The starting design was a 70-residue, three-helix minibinder directed against a YbaK/proline--tRNA ligase associated domain protein from Thomasclavelia ramosa. All structures and binding effects were computed, not measured.

Target sequence: MDIYKFLTQLGIDYQKINHQSVSTVEEAMFINEQIDGVACKNLFLKSSDKQFFIYMMTVERRADLKYIAKQIGSKRLSFASDEELVELLKLIPGSVTPLGIINDNKRVKILIDRELRAQRLLIHPNINTATISITYDDLLLFINACGNEYLII

Starting design: FYSDGEMYLDEFDQYRDEMSSSEIKKFEKKAEKYFDRLFKRIKKLDDPKRAERLYERVKKVYRKLMRKIN

The two are predicted to dock like this:
């Protein structure tokens, strides 16, 4: 599915820049200087019972996996494999993004750190050589249009 | 944006006291596979100076993780 066409059909306004692939937080912060929004980490996680999640948080903090597990009622979280990323979301390694759920059969749940509310969010449009900026409210519109579940934690 | 492998440090640090020896070996194999792929992606970057900087950063993360496991 063409992610740009899908966003446009939903009436979602986005800013976009193209760049070389980004692999580190420092590189993400440099991109952030060129486009409005907060840089996000997107962690592709699974629970011990094979439920899958994308957790979105600011790049400035380390993930607290035990806290996240507690909020969703899971005993333990691990990150999902690259093979699972390709299979469920059709994404290459290094391009984890909530926008990948356009390719999902409603299996992946989006977990959004409450710090991201009311912000513009910098995320990959399913490739790691571009970044778009959309609002938090438009992200929720996108998730709802795909029909995946989400939770603010 | 995706981390330089620091998630594996976070996972191990937070769960290591709850892992059996067998779970630690499975985790180690998963981490080694991820880092091998990450190093290969870094070697394919067009800018050799950027590739070298990223390689050294990721190598530090990997060595730190392996030291904690062993």

Helix 1 of the binder lay along target residues R62 to K66 and the strand from L77 to F79. Helix 2 reached target R76, F79, D82 and E83, while helix 3 and the N-terminal loop met the region from target S21 to A28. Each trial mutated the best design so far, called the parent.

In trial 1, E11N+E18K was predicted to undermine the interaction severely, and the variant could not be placed reliably. Binder E11 had rested against target L65 and S78, and E18 had formed a salt bridge with target K66. Asparagine shortens the first side chain and lysine reverses the charge of the second, so either could have been responsible.

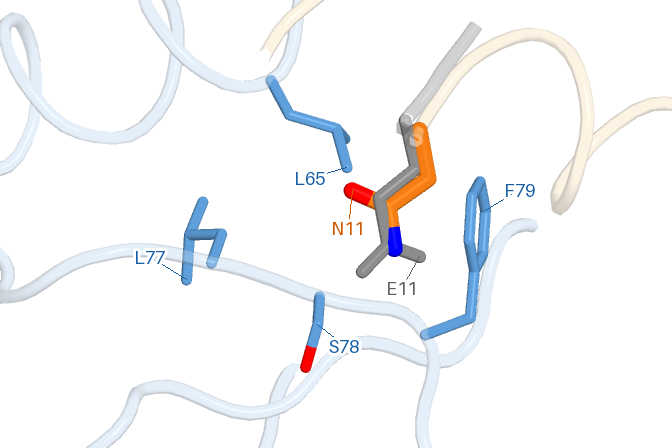
Close-up of E11N near target L65, S78 and F79, with the old side chain gray, the new one orange and target residues blue. In every panel, a dashed line is a polar contact in that particular model; a bond that most other predictions lack is treated as absent in the text.

In trial 2, predicted binding by K30M+R57E trailed far behind the parent's, again without a dependable pose. Methionine cannot supply the hydrogen bond from binder K30 to the backbone of target F79. Glutamate at 57 would probably repel target E26, the arginine's former salt-bridge partner.

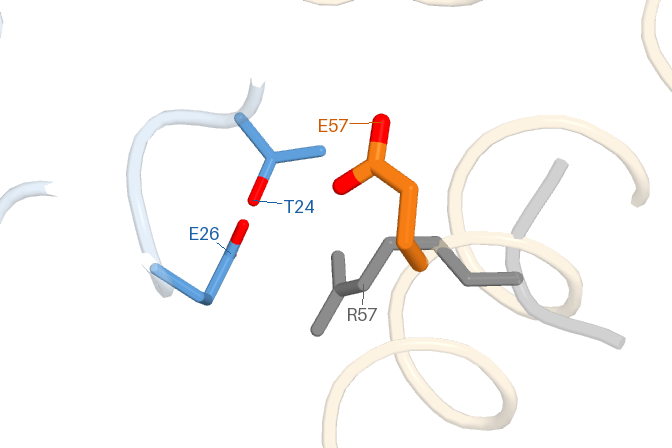
R57E with target T24 and E26.

In trial 3, Y15E+R50S greatly weakened the modelled complex and left its arrangement uncertain. Binder Y15 had lain against target L65, K66 and R76 and hydrogen-bonded to the L77 backbone. R50 had linked the backbone of target S21 with the carboxylate of E27, a span that serine is probably too short to cover.

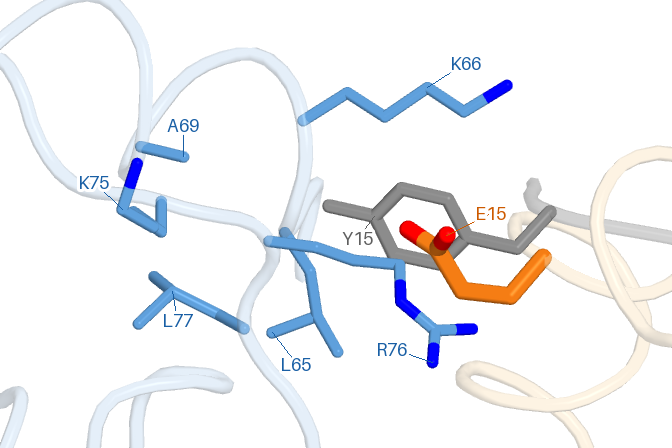
Y15E with target L65, K66, R76 and L77.

Trial 4 evaluated D4N+S22E, which was predicted to bind about as tightly as the parent and was not kept. Binder N4 hydrogen-bonded to the backbone of target S23, which the aspartate had only grazed, but brought no evident benefit. Binder position 22 made no lasting contact in either form.

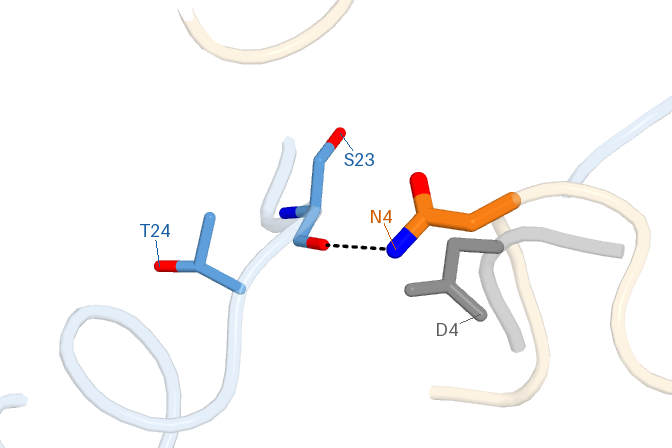
D4N with target S23 and T24.

For F1S+Y34H in trial 5, the predicted binding outlook was positive, and the variant became the parent. Binder H34 lay against target D82 and hydrogen-bonded to it, whereas the larger tyrosine had hardly reached it. Serine at position 1 gave up the phenylalanine's contacts with target V22, A28, A39 and H124 and its backbone bond to C40. Those contacts were apparently dispensable, although neither mutation could be credited alone.

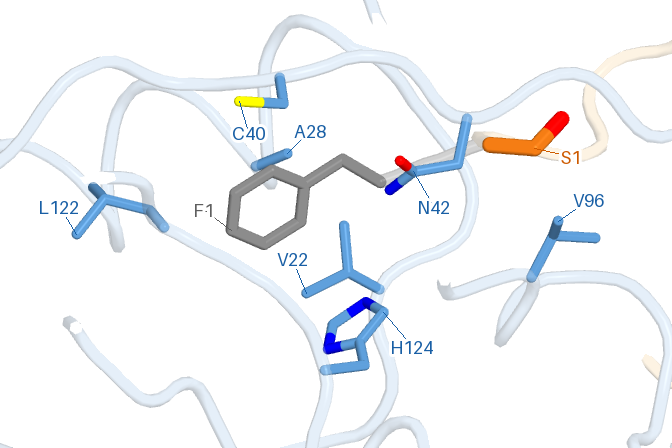
F1S with target V22, A28, C40, N42 and H124.

Versus the new parent, E18T+E23K in trial 6 was predicted to be the weaker binder. T18 lost the salt bridge to target K66, and K23 put a positive charge beside target R76, probably turning attraction into repulsion. Binder L54 also lost contact with target S23.

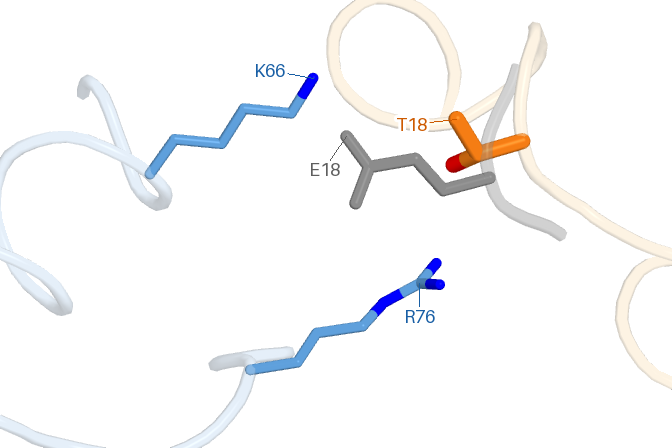
E18T with target K66 and R76.

In trial 7, R37I+R50L sharply undermined the computed interaction, and no trustworthy pose emerged. Binder R37 had paired with target D82 and E83, and R50 with E27. Hydrophobic side chains can replace neither these salt bridges nor the hydrogen bond from R50 to target S21.

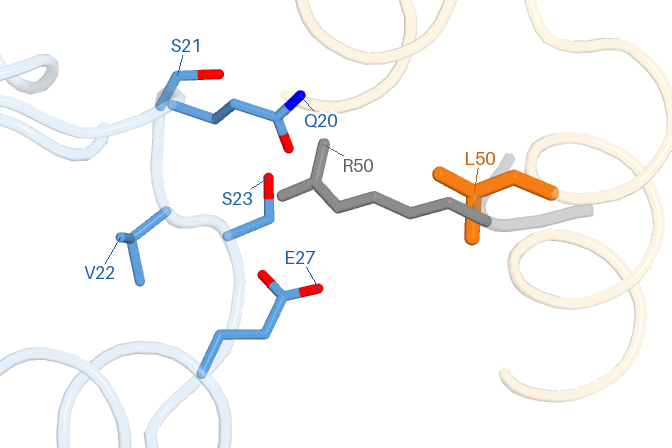
R50L, laid onto the parent's pose, with target S21, S23 and E27.

In trial 8, predicted binding by S3D+A31V surpassed that of the parent, and both mutations were carried forward. Binder S3 had only brushed the target, whereas D3 hydrogen-bonded to target S23 through both backbone and side chain and nestled against P93 and G94. Binder Y2 also gained contact with target V59. Better anchoring of the N-terminal loop was a plausible explanation, although V31, which stayed clear of the target, may have helped indirectly.

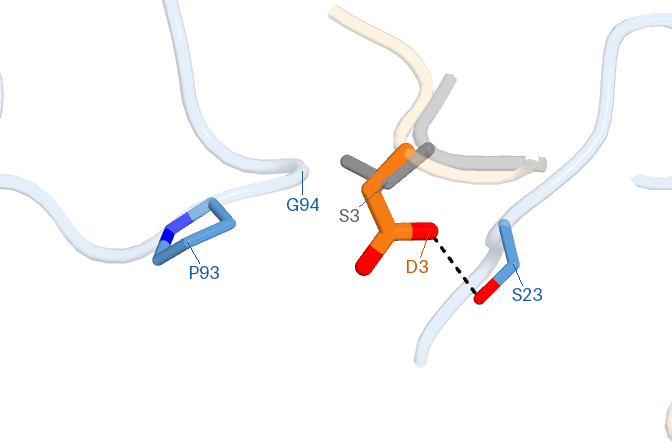
S3D with target S23, P93 and G94.

Owing to Q14Y+R57K in trial 9, the modelled complex weakened markedly. The amide of binder Q14 had hydrogen-bonded to the target backbone at A63, L65 and K66. Tyrosine occupied the same area but lost these side-chain bonds, suggesting that bulk could not substitute for them. K57 kept the salt bridge to target E26 but no longer lay against T24, and the bridge from binder E18 to target K66 disappeared.

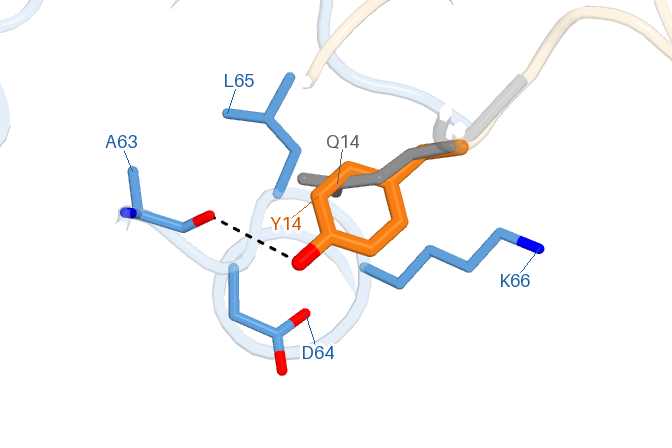
Q14Y with target A63, D64, L65 and K66.

Trial 10 evaluated E11Q+E23Q, which was predicted to be a much looser binder and had no well-defined pose. In the parent, E11 contacted target L65, S78 and F79 and hydrogen-bonded to the F79 backbone, while E23 paired with target R76. Glutamine is nearly the same size as glutamate, which pointed to a need for the carboxylate at one or both positions.

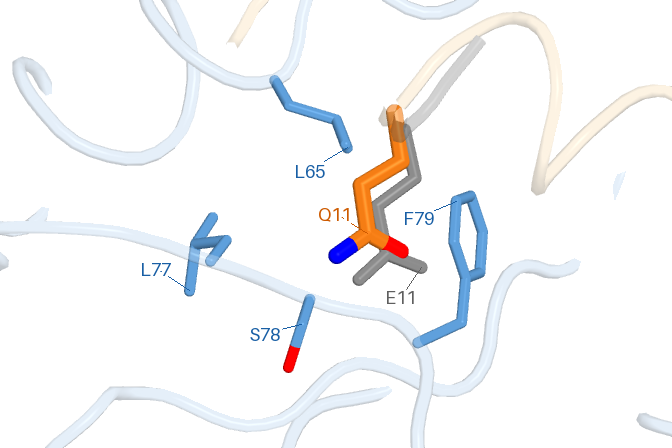
E11Q with target L65, S78 and F79.

For Y8K+H34K in trial 11, the predicted outlook was strongly negative, and the binder's position was unresolved. Y8 had only skimmed target F79, A80 and D82, while H34 had hydrogen-bonded to D82. Lysine might have been expected to suit that aspartate, so the contacts did not readily explain the result.

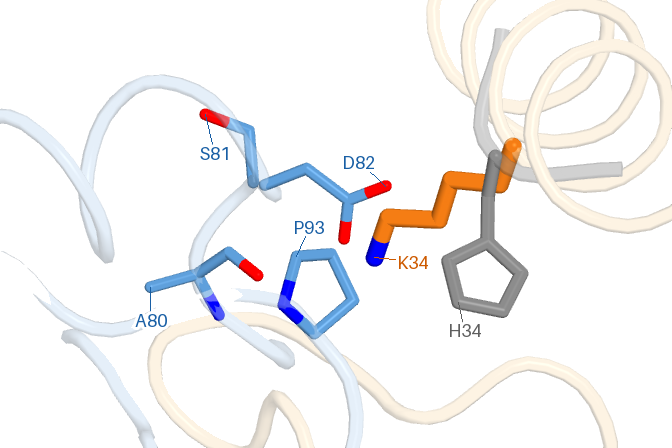
H34K, laid onto the parent's pose, with target A80, S81, D82 and P93.

Versus the parent, D10F+R57L in trial 12 was predicted to be by far the weaker binder. F10 still lay against target R62 but could not form the aspartate's salt bridge. L57 lost the bridge to target E26 and scarcely reached T24, and binder Y2 lost contact with target T24, A28 and V59. Nonpolar side chains seemed a poor exchange for these charge pairs.

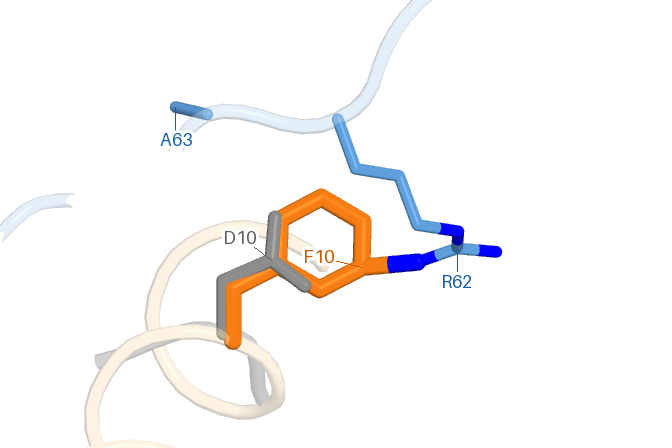
D10F with target R62 and A63.

In trial 13, Y15N+R37N reinforced the computed interaction, and this variant became the parent. Binder N15 gave up the ring's contacts with target L65 and K66 but kept the contact with R76 and the hydrogen bond to the L77 backbone. N37 lost the salt bridges to target D82 and E83, while binder K33 gained one to E83. Neither the ring nor the arginine appeared essential, though the mostly lost contacts did not explain the improvement.

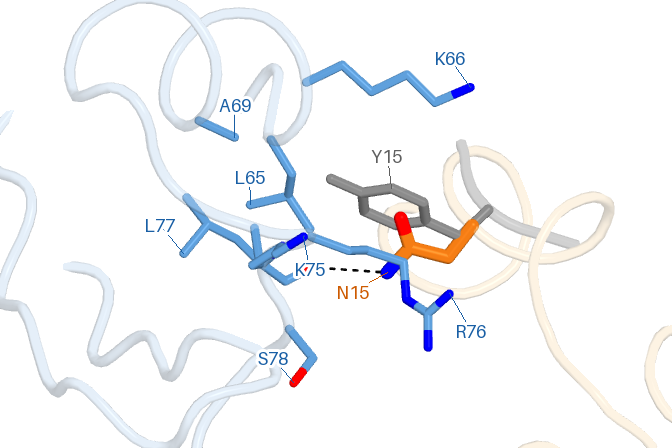
Y15N with target L65, K66, R76 and L77.

In trial 14, predicted binding by K30D+R50Q fell far short of the parent's, and the binder adopted a different pose. D30 lost the lysine's contacts with target F79 and S81. Q50 left target S21 and E27 and hydrogen-bonded to D137 instead. One or both basic residues therefore seemed to hold the original orientation.

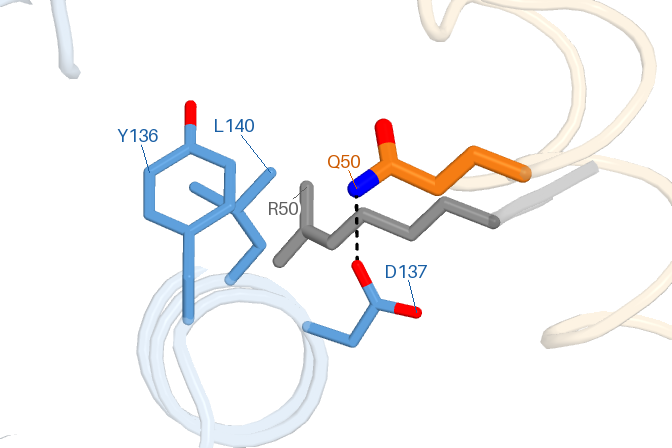
R50Q with target Y136, D137 and L140, with the parent laid onto the new pose.

Owing to K30Q+K33Y in trial 15, the modelled complex weakened greatly. Q30 made no sustained target contact, suggesting that a shorter, neutral side chain could not replace lysine at the backbone of target F79. Y33 reduced the salt bridge with target E83 to a hydrogen bond, and binder H34 no longer rested against D82.

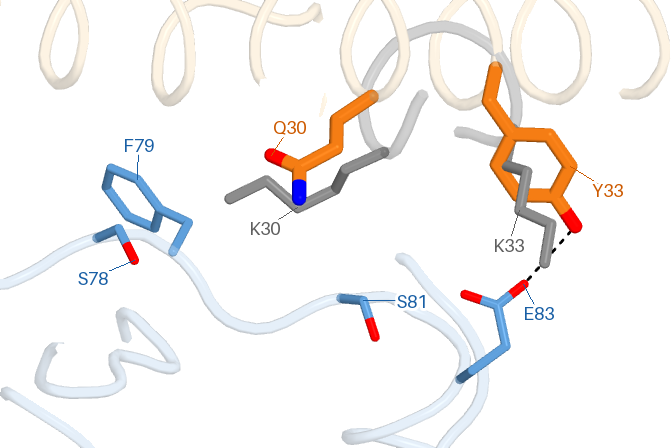
K30Q+K33Y with target S78, F79, S81 and E83.

Trial 16 evaluated K33R+K43A, which was predicted to bind as tightly as the parent and was not adopted. Binder R33 only grazed target D82 and E83, so the lysine's salt bridge seemed expendable here. Binder position 43 stayed out of the interface.

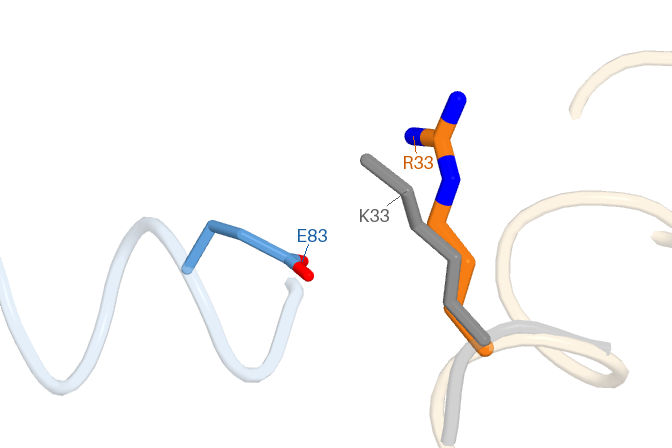
K33R with target E83.

For D13Y+E23L in trial 17, the predicted outlook was strongly negative, with no reliable placement. Binder D13 had been only marginally in touch with target R62, whereas E23 had formed a salt bridge with R76. Losing that bridge was the likelier cause, though the bulky tyrosine could have contributed.

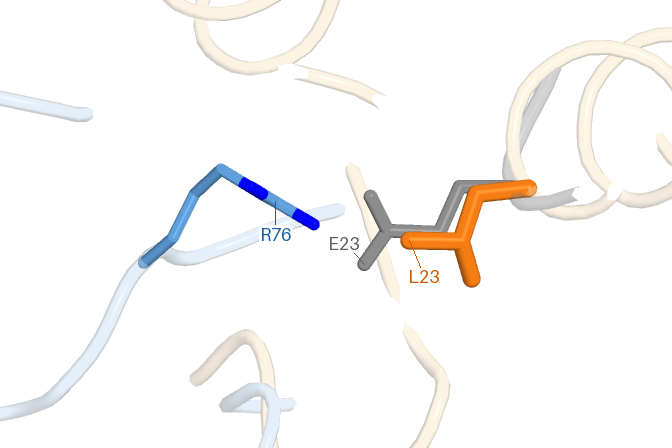
E23L, laid onto the parent's pose, with target R76.

Versus the parent, N15V+K33R in trial 18 was predicted to be the weaker binder. V15 still touched target R76 but had no polar group to bond with the L77 backbone, while R33 kept the bridge to target E83. Because K33R had been tolerated in trial 16, the missing hydrogen bond was the more probable explanation.

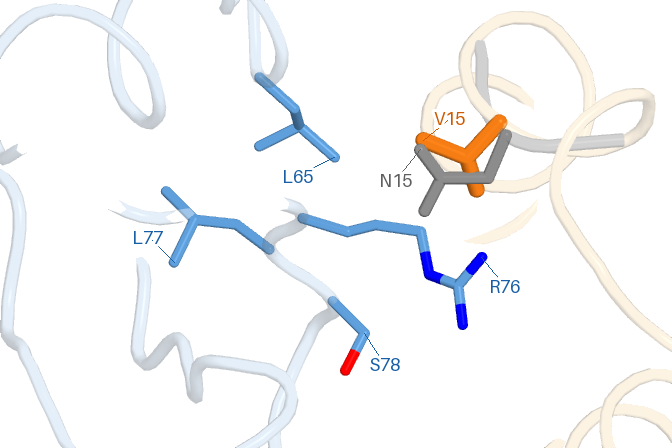
N15V with target L65, R76, L77 and S78.

In trial 19, Y2L+E23L severely undermined the computed interaction. Binder L2 maintained contact with target S23 and added T24. L23, however, lost the salt bridge to target R76, and the backbone of binder E18 lost its hydrogen bond to the same arginine. As in trial 17, removal of the carboxylate was the leading suspect.

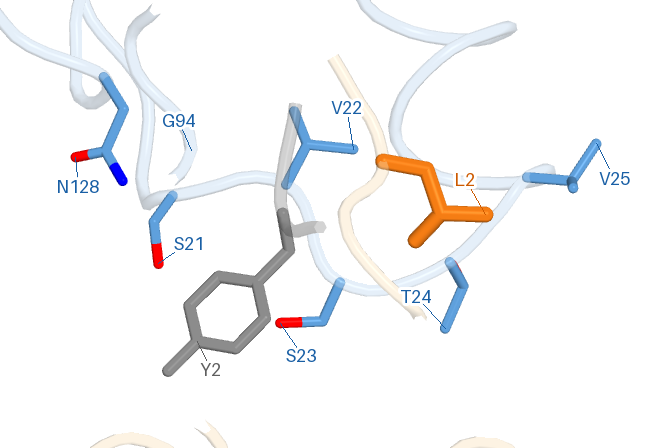
Y2L with target V22, S23, T24 and G94.

The best design overall came from trial 13 and carried F1S+S3D+Y15N+A31V+H34Y's reverse, that is Y34H, together with R37N. It had a confidently modelled interface and was predicted to bind far better than the starting design.

Final design: SYDDGEMYLDEFDQNRDEMSSSEIKKFEKKVEKHFDNLFKRIKKLDDPKRAERLYERVKKVYRKLMRKIN

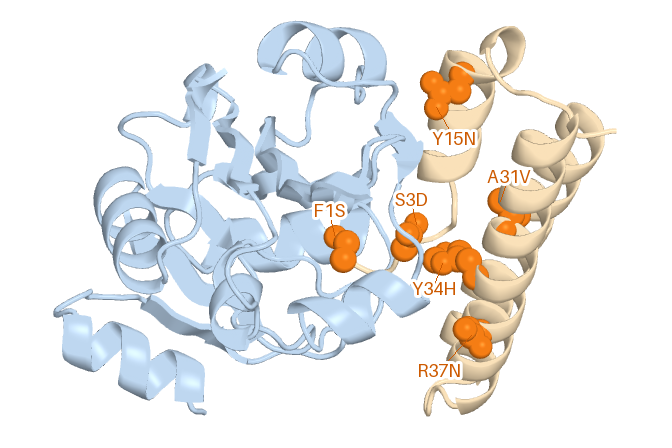
The whole final complex, with the target pale blue, the binder pale orange and side chains that differ from the start as orange spheres.

Overall, the predictions favored polar side chains that reach the target's exposed backbone: binder E11 and K30 at target F79, Q14 at A63 and L65, and a hydrogen-bonding residue such as N15 at L77. They also favored complementary charges around this core, with binder E23 facing target R76, R50 spanning S21 and E27, and D10 facing R62. Every variant that replaced E11, E23, K30 or R50 fared worse, although each carried a second mutation. The same held for R57, even though it was not among the final design's steady contacts. Histidine at 34, against target D82, and aspartate at 3, near the target's S23 loop, each accompanied a predicted gain.

The predictions did not require aromatic rings at binder positions 1 and 15 or arginine at 37, and they tolerated the changes tried at 4, 22 and 43. They disfavored placing a positive charge beside target R76, neutralizing the main charged contacts, and trading backbone hydrogen bonds for hydrophobic bulk.